Scientist: How does a minibinder cover exposed strand edges and greasy side chains while accommodating the charges around them? That is the problem at this site on an AAA ATPase central domain protein from Acetobacteraceae.

The target sequence is MDGILFIDEAYTLSGGKGGHDFGQEAIDTLLKEMEDKRDRLVIIVAGYPAEMRAFINSNPGLASRFAKTIEFQPYSPPELIEIFKGMLRKEDLHLAPDWPEAELTGWFSSRLTDPQFGNARTVRTIVERIREAQSLRLAQNGAGDLQTVTAEDVQEALASC

The starting binder is MKTVEVEYISPKTGLSLKKEVELPDNANITVYKIGDDKDLPPEDIEIEKKVFLKKLIKELEKL

Predicted structure:
């Protein structure tokens, strides 16, 4: 095999509840492929730091072969906006043209260093608050486009966070 | 440097994403993710993983 093998949340190979638990045999196979194909194969494993450190350190063969480490920065505000727009689109919601992108961007920027910041989970919470704000607004006004998210919906959602 | 195709398949959702990248030869890489995205609904996971893959490719291109 010539190329890259990418394994997301690779610690799930060593154990867990799902139907994807392959255990030690999968790890032994991976180690063999890494040695047999070292000139033709690059392996990238990704995951959350505590779980990944435990996984890599559980086997000396893994530790010795994964010497290069990249630590991802948190999602940037533009990346979080991309996730936000994707979530709205999946729910068939459209942002009004004057929605306050700069305000949401600043809201994310001010929270990136908070250890409790939930990245995509926080974005999901904001979307849920927007749906709540939209529903209240439409109920009070008696009519409106159910698929449009207004600037006011976004601003109300951010105030309630 | 070599150009390879990275294929990501989510074990939880079956989502498949592919991208061509340039990487140094003979590099085995650990990527530490930051954040708490574990409990997202499946549809949100799909969206987040597309952005994750773009971010991963950008970081790999810095190598």
């Amino acid at each position: 095999m010539d190329g890259i093998l990418f394994i997301d949340e690779a610690y799930t190979l060593s154990g867990g509840k799902g139907g994807h638990d392959f255990g030690q045999e999968a790890i032994d196979t991976l180690l063999k492929e890494m040695e047999d194909k070292r000139d033709r194969l690059v392996i990238i494993v990704a995951g959350y730091p505590a779980e990944m450190r435990a996984f890599i350190n559980s086997n000396p063969g893994l530790a010795s072969r994964f010497a290069k480490t990249i630590e991802f920065q948190p999602y940037s505000p533009p990346e979080l906006i991309e996730i936000f727009k994707g979530m709205l689109r999946k729910e068939d919601l459209h942002l009004a043209p004057d929605w306050p992108e700069a305000e949401l961007t600043g809201w994310f920027s001010s929270r990136l260093t908070d250890p409790q910041f939930g990245n995509a989970r926080t974005v999901r919470t904001i979307v849920e608050r927007i749906r709540e704000a939209q529903s209240l607004r439409l109920a009070q006004n008696g009519a409106g486009d159910l698929q449009t998210v207004t600037a006011e919906d976004v601003q109300e959602a951010l105030a309630s966070c | 440097m070599k150009t390879v195709e990275v294929e990501y398949i989510s074990p939880k959702t079956g989502l498949s994403l592919k991208k061509e990248v340039e990487l140094p030869d003979n590099a085995n890489i650990t990527v530490y993710k930051i954040g708490d995205d574990k409990d997202l609904p499946p549809e949100d996971i799909e969206i987040e993983k597309k952005v994750f893959l773009k971010k991963l490719i950008k970081e790999l291109e810095k190598l």

Colleague: The starting design threads a strand between target strands and lays a helix alongside. Every structure here, and every gain, loss or tie, is computed rather than measured.

Scientist: What does Y32K do in that threaded third strand?

Colleague: Predicted affinity is about unchanged. Lysine loses tyrosine's packing on target Met52 and Arg53 but keeps the backbone hydrogen bonds to Ile70 and Phe72, which may matter more. The starting sequence remains the working design.

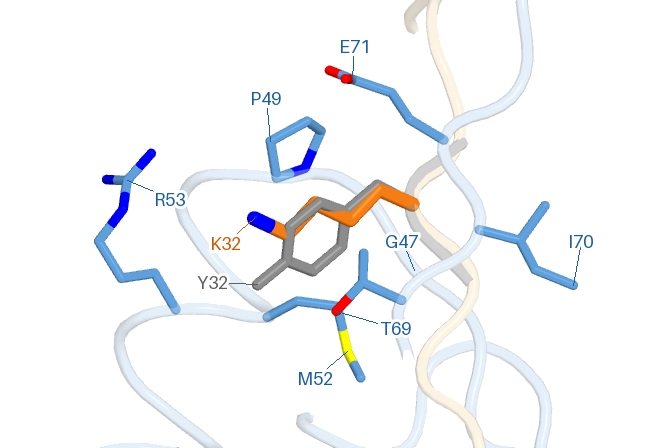
Y32K near target Pro49, Met52, Arg53 and Glu71, with the old side chain gray, the new one orange and target residues blue. Only one of the repeated predictions is pictured each time, with dashes for its possible hydrogen bonds; the text goes by what most predictions agree on, which may be fewer bonds.

Scientist: And Y8F, in the first strand?

Colleague: The modelled interaction stays much the same. Removing the hydroxyl costs a hydrogen bond to target Asp8, while the ring still rests on Phe6, so that bond seems dispensable. Tyrosine stays.

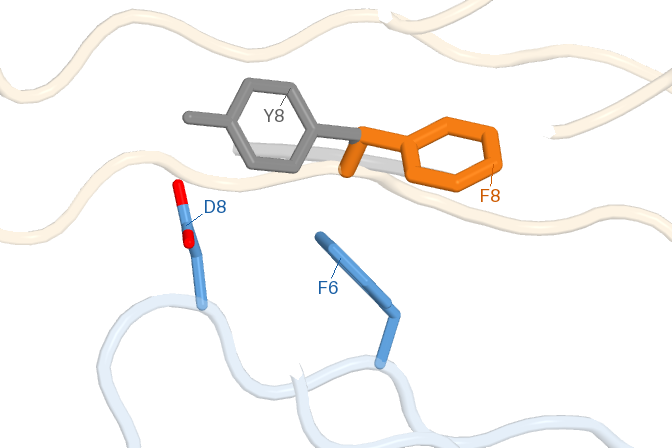
Y8F beside target Phe6 and Asp8.

Scientist: What about A27D, in the loop before the third strand?

Colleague: This mutant is a better predicted binder and becomes the working design. Alanine only grazes target Val42 and Ile43, whereas aspartate forms a salt bridge with Lys68. The binder's first strand also gains backbone bonds to target Ile4 and Phe6, so either change could contribute.

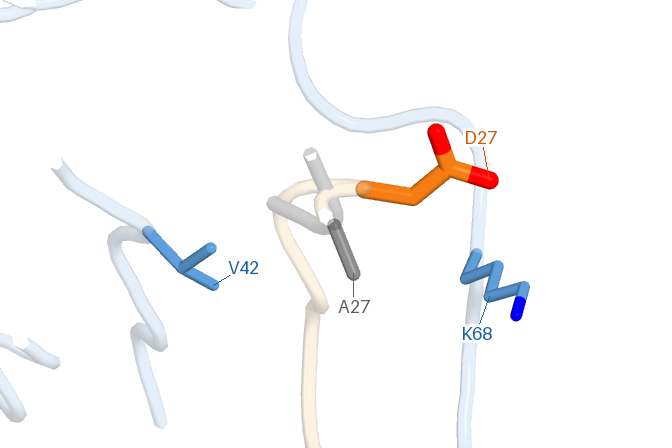
A27D with target Val42 and Lys68.

Scientist: How does I34F fare, in the loop after the third strand?

Colleague: Predicted affinity increases, and the substitution is carried forward. Isoleucine touches target Phe72 and Pro74 and makes a backbone hydrogen bond to Asn119. Phenylalanine instead lies against Gln73, Pro74 and Asn119, where its broad face plausibly covers the surface better.

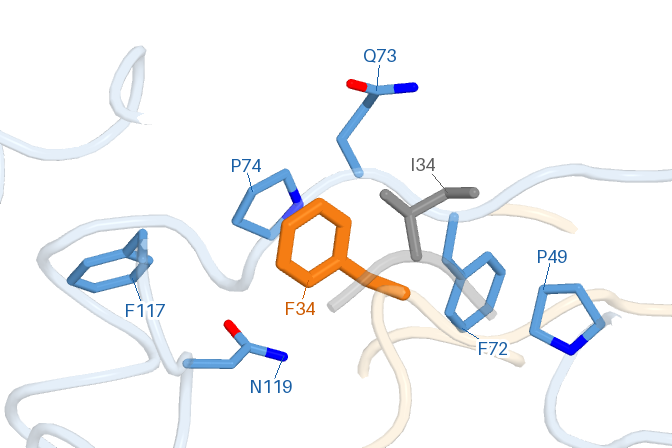
I34F among target Phe72, Gln73, Pro74 and Asn119.

Scientist: What happens with N28V, just before the third strand?

Colleague: The modelled interaction gets weaker, so asparagine stays. Its amide hydrogen-bonds to the backbone of target Ile43 and Arg65, which valine's side chain cannot do. New backbone bonds to target Ala67 and Lys68 apparently fail to compensate, and binder Asp27 loses its packing on Lys68.

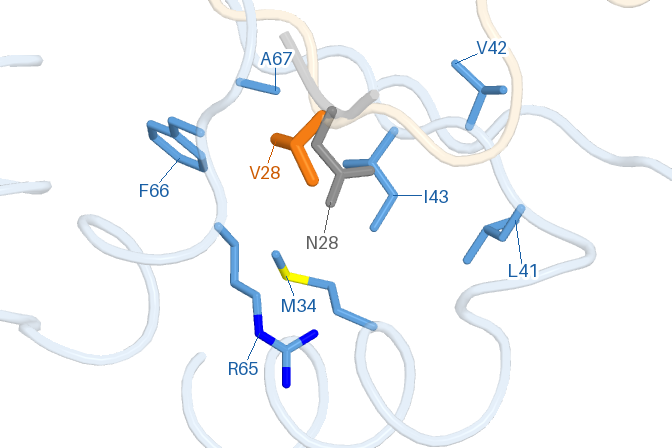
N28V near target Ile43, Arg65, Phe66 and Ala67.

Scientist: And K33N, just after that strand?

Colleague: It is a poorer predicted binder than the working design. Lysine forms salt bridges with target Asp8 and Glu9 and lies along Gly47 and Tyr48. Short, neutral asparagine keeps only the backbone bond to Gly47, suggesting that this acidic patch favors a long cation.

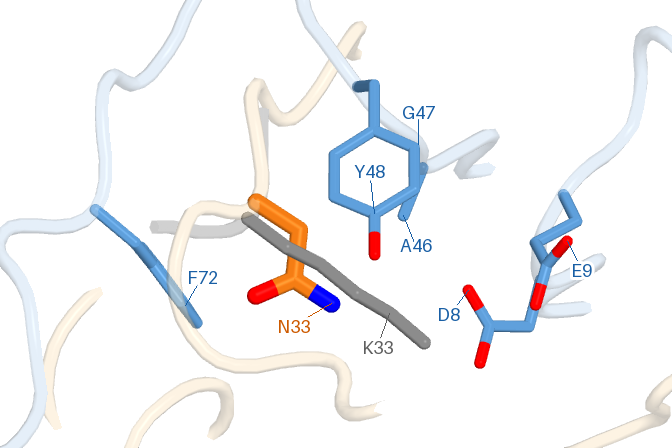
K33N with target Asp8, Glu9, Gly47 and Tyr48.

Scientist: What does G35P do in the same loop?

Colleague: Predicted affinity decreases, so glycine stays. Proline rests on target Pro49, which glycine hardly reaches, but binder Thr30 loses contact with target Met52. Proline's restricted backbone may suit this loop poorly.

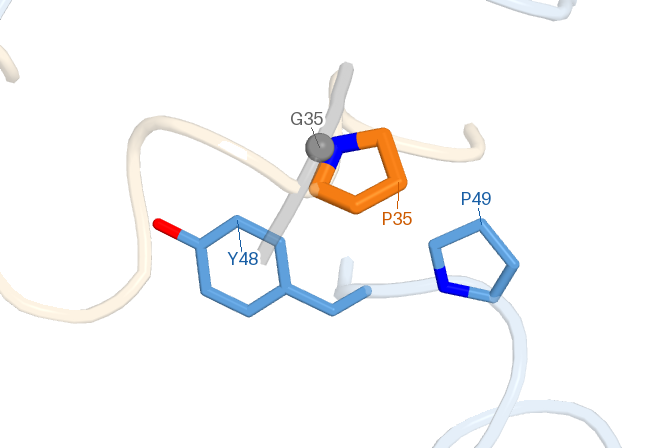
G35P beside target Tyr48 and Pro49.

Scientist: How about E43L, at the start of the helix?

Colleague: The mutant is a far poorer predicted binder, with no reliable placement on the target. Glutamate only brushes target Lys90 and Arg124. Its charge may complement them at a distance, but such slight contact leaves the size of the loss unexplained.

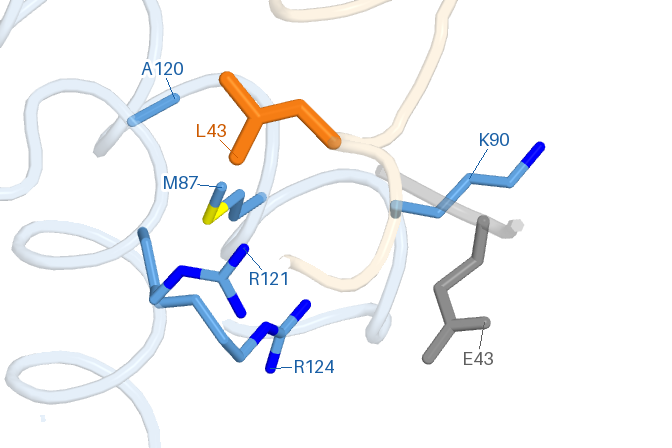
E43L laid onto the earlier design's pose, near target Lys90 and Arg124.

Scientist: What about I29L in the third strand together with F52Y in the helix?

Colleague: The modelled interaction gets much stronger, making this the working design. Leucine keeps isoleucine's backbone bonds and its packing on target Ile44, Lys68 and Ile70. Tyrosine keeps phenylalanine's contacts with target Phe6 and Phe72 but leaves Ala46. Elsewhere, binder Ile9 gains a backbone bond to target Asp8. The local contacts hardly explain the gain, and neither substitution can be credited alone.

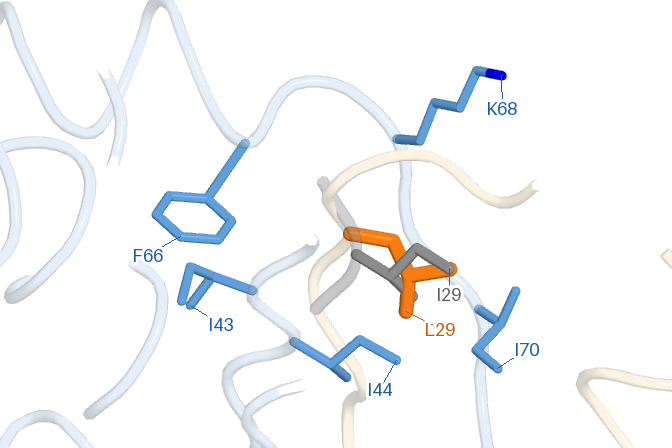
I29L among target Ile44, Lys68 and Ile70.

Scientist: And V4L, in the first strand?

Colleague: Predicted affinity decreases sharply, and valine stays. The side chain's contact shifts from target Met1 to Ile4, while binder Glu48 loses a backbone hydrogen bond to target Tyr75. The longer leucine may disturb how the binder sits, though that is uncertain.

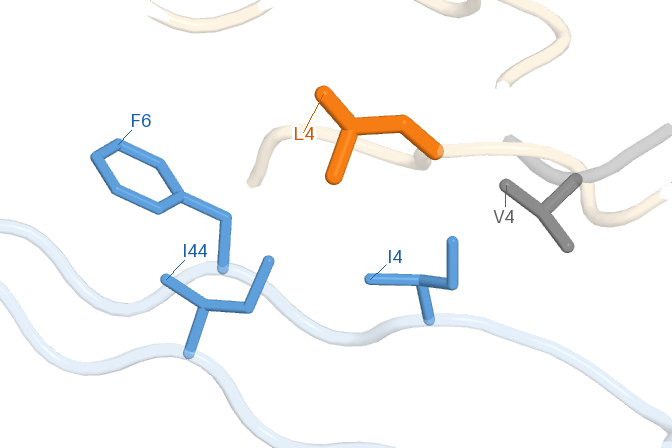
V4L near target Ile4, Phe6 and Ile44, with the old binder laid onto the new pose.

Scientist: What comes of pairing L40D, in the loop before the helix, with K55W, within it?

Colleague: The pair gives a far poorer predicted binder, whose position cannot be modelled with confidence. In the working design, Leu40 touches target Ala120, while Lys55 forms a salt bridge with Glu79 and a hydrogen bond to the Gln73 backbone. Aspartate is poorly suited to nonpolar packing and tryptophan lacks the charge, so either could be responsible.

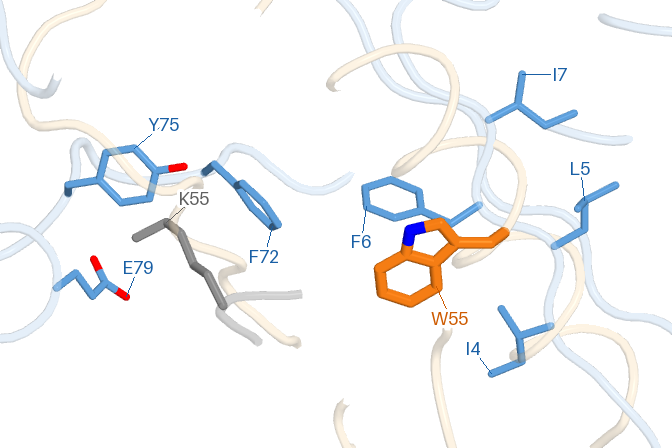
K55W laid onto the earlier design's pose, near target Phe72, Tyr75 and Glu79.

Scientist: What does Y52W do in the helix?

Colleague: The modelled interaction gets much weaker, and no dependable arrangement emerges. Tyrosine, like phenylalanine before it, sits against target Phe6 and Phe72. Tryptophan's double ring is probably too large for that space.

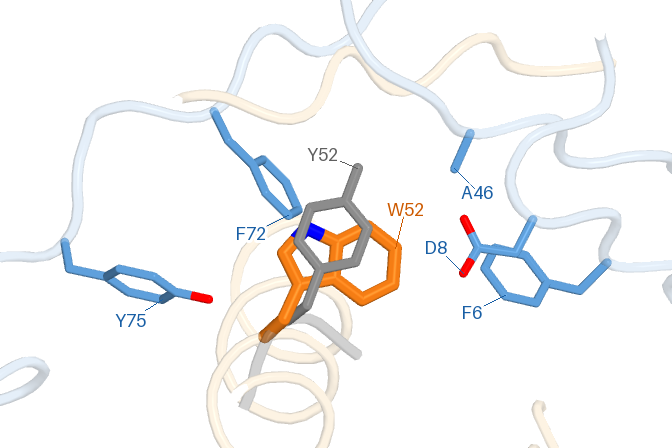
Y52W with target Phe6, Ala46 and Phe72.

Scientist: And L60D, near the helix's end?

Colleague: There is a large decrease in predicted affinity, with the binder's placement left uncertain. Leucine covers target Ile44, and putting a carboxylate against that hydrocarbon probably costs hydration without supplying a charged partner.

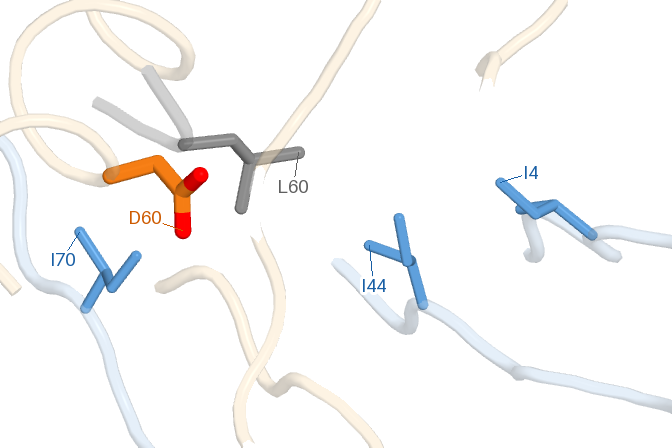
L60D near target Ile4, Ile44 and Ile70.

Scientist: How does F34E fare, back in the loop after the third strand?

Colleague: It makes a much poorer predicted binder, so phenylalanine stays. Both side chains touch target Pro74, but contact alone seems insufficient. With isoleucine also ranking below phenylalanine, the pattern suggests a preference for a broad nonpolar face.

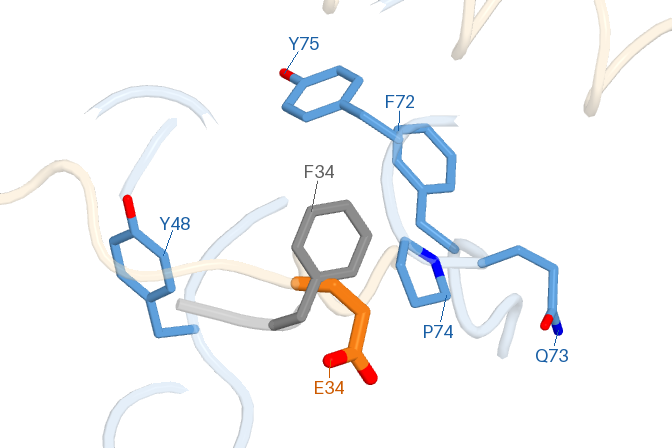
F34E beside target Gln73, Pro74 and Tyr75.

Scientist: What about V51W, midway along the helix?

Colleague: Predicted affinity decreases steeply, and the complex has no trustworthy pose. Valine nestles among target Tyr75, Glu79, Glu82 and Ile83, where tryptophan likely finds too little room.

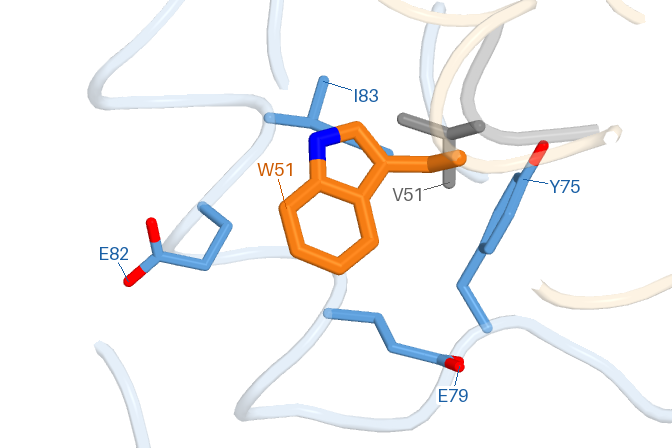
V51W among target Tyr75, Glu79, Glu82 and Ile83.

Scientist: And D27W, in the loop before the third strand?

Colleague: The modelled interaction becomes far weaker, so aspartate stays. By now Asp27 has no salt bridge and merely skims target Val42. Tryptophan reaches target Lys68, but binder Glu5 and Glu7 lose backbone bonds to target Ile4. First-strand pairing improves with aspartate and suffers with tryptophan, so this position may act indirectly.

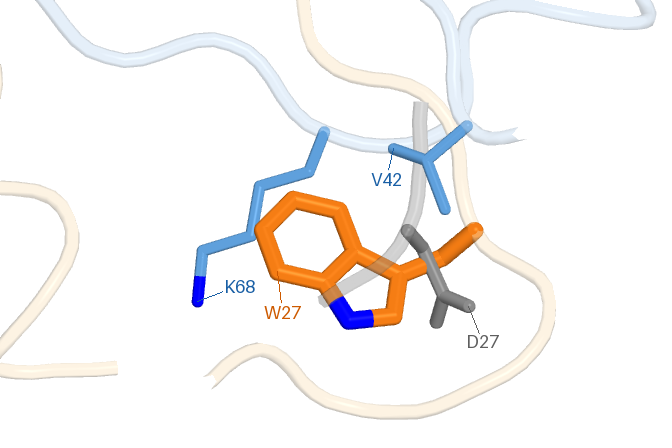
D27W with target Val42 and Lys68.

Scientist: What does D37N do, in the loop leading to the helix?

Colleague: This mutant is a far poorer predicted binder. Aspartate hydrogen-bonds to target Tyr48 despite lying near the like charges of Asp8 and Glu9. Asparagine removes that repulsion but loses the bond, and binder Glu7 loses its pairing with target Ile4 and Phe6. Those losses may outweigh the relief.

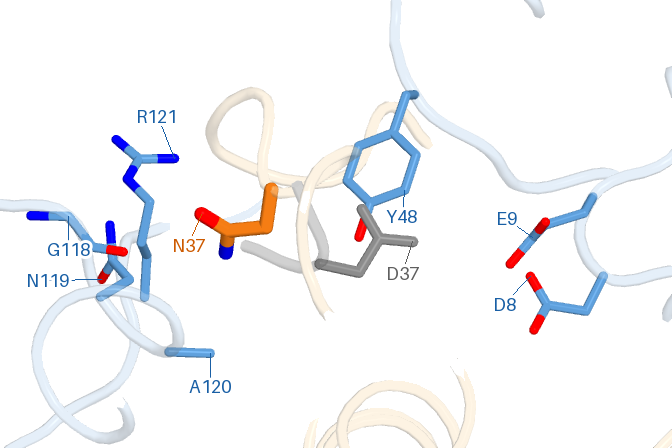
D37N near target Asp8, Glu9 and Tyr48.

Scientist: Which design comes out best overall?

Colleague: The one carrying A27D, I29L, I34F and F52Y, a far better predicted binder than the start, with a confidently modelled interface.

Its sequence is MKTVEVEYISPKTGLSLKKEVELPDNDNLTVYKFGDDKDLPPEDIEIEKKVYLKKLIKELEKL

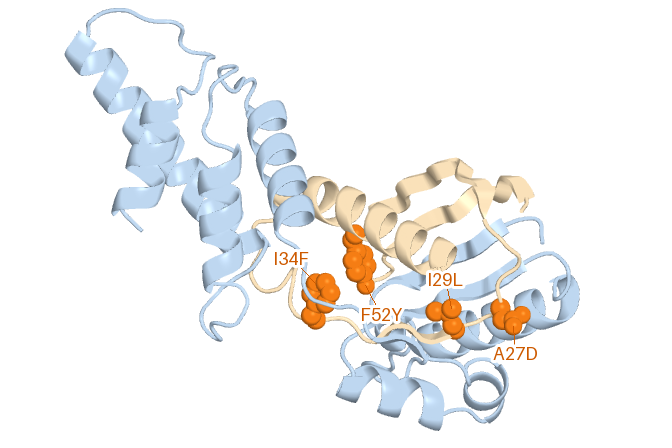
The final complex, with the target pale blue, the binder pale orange and side chains that differ from the start as orange spheres.

Scientist: So what does this target want from a binder?

Colleague: The predictions favor backbone pairing, with binder residues 29 to 32 running between target strands and the first strand following target Ile4 to Asp8. Around that, they favor nonpolar side chains of fitting size on the binder: valine at 4 and 51, leucine at 60, phenylalanine at 34, and tyrosine at 52 alongside leucine at 29.

The favored polar binder residues are Lys33 for the acidic patch, Asn28 for the target backbone and Asp37 for target Tyr48, plus Asp27 and Glu43, whose roles are less clear. Binder positions 8 and 32 appear more tolerant. The predictions argue against tryptophan at 27, 51 or 52, proline at 35, and acids against nonpolar surface at 34 or 60, even where a substitution adds a contact.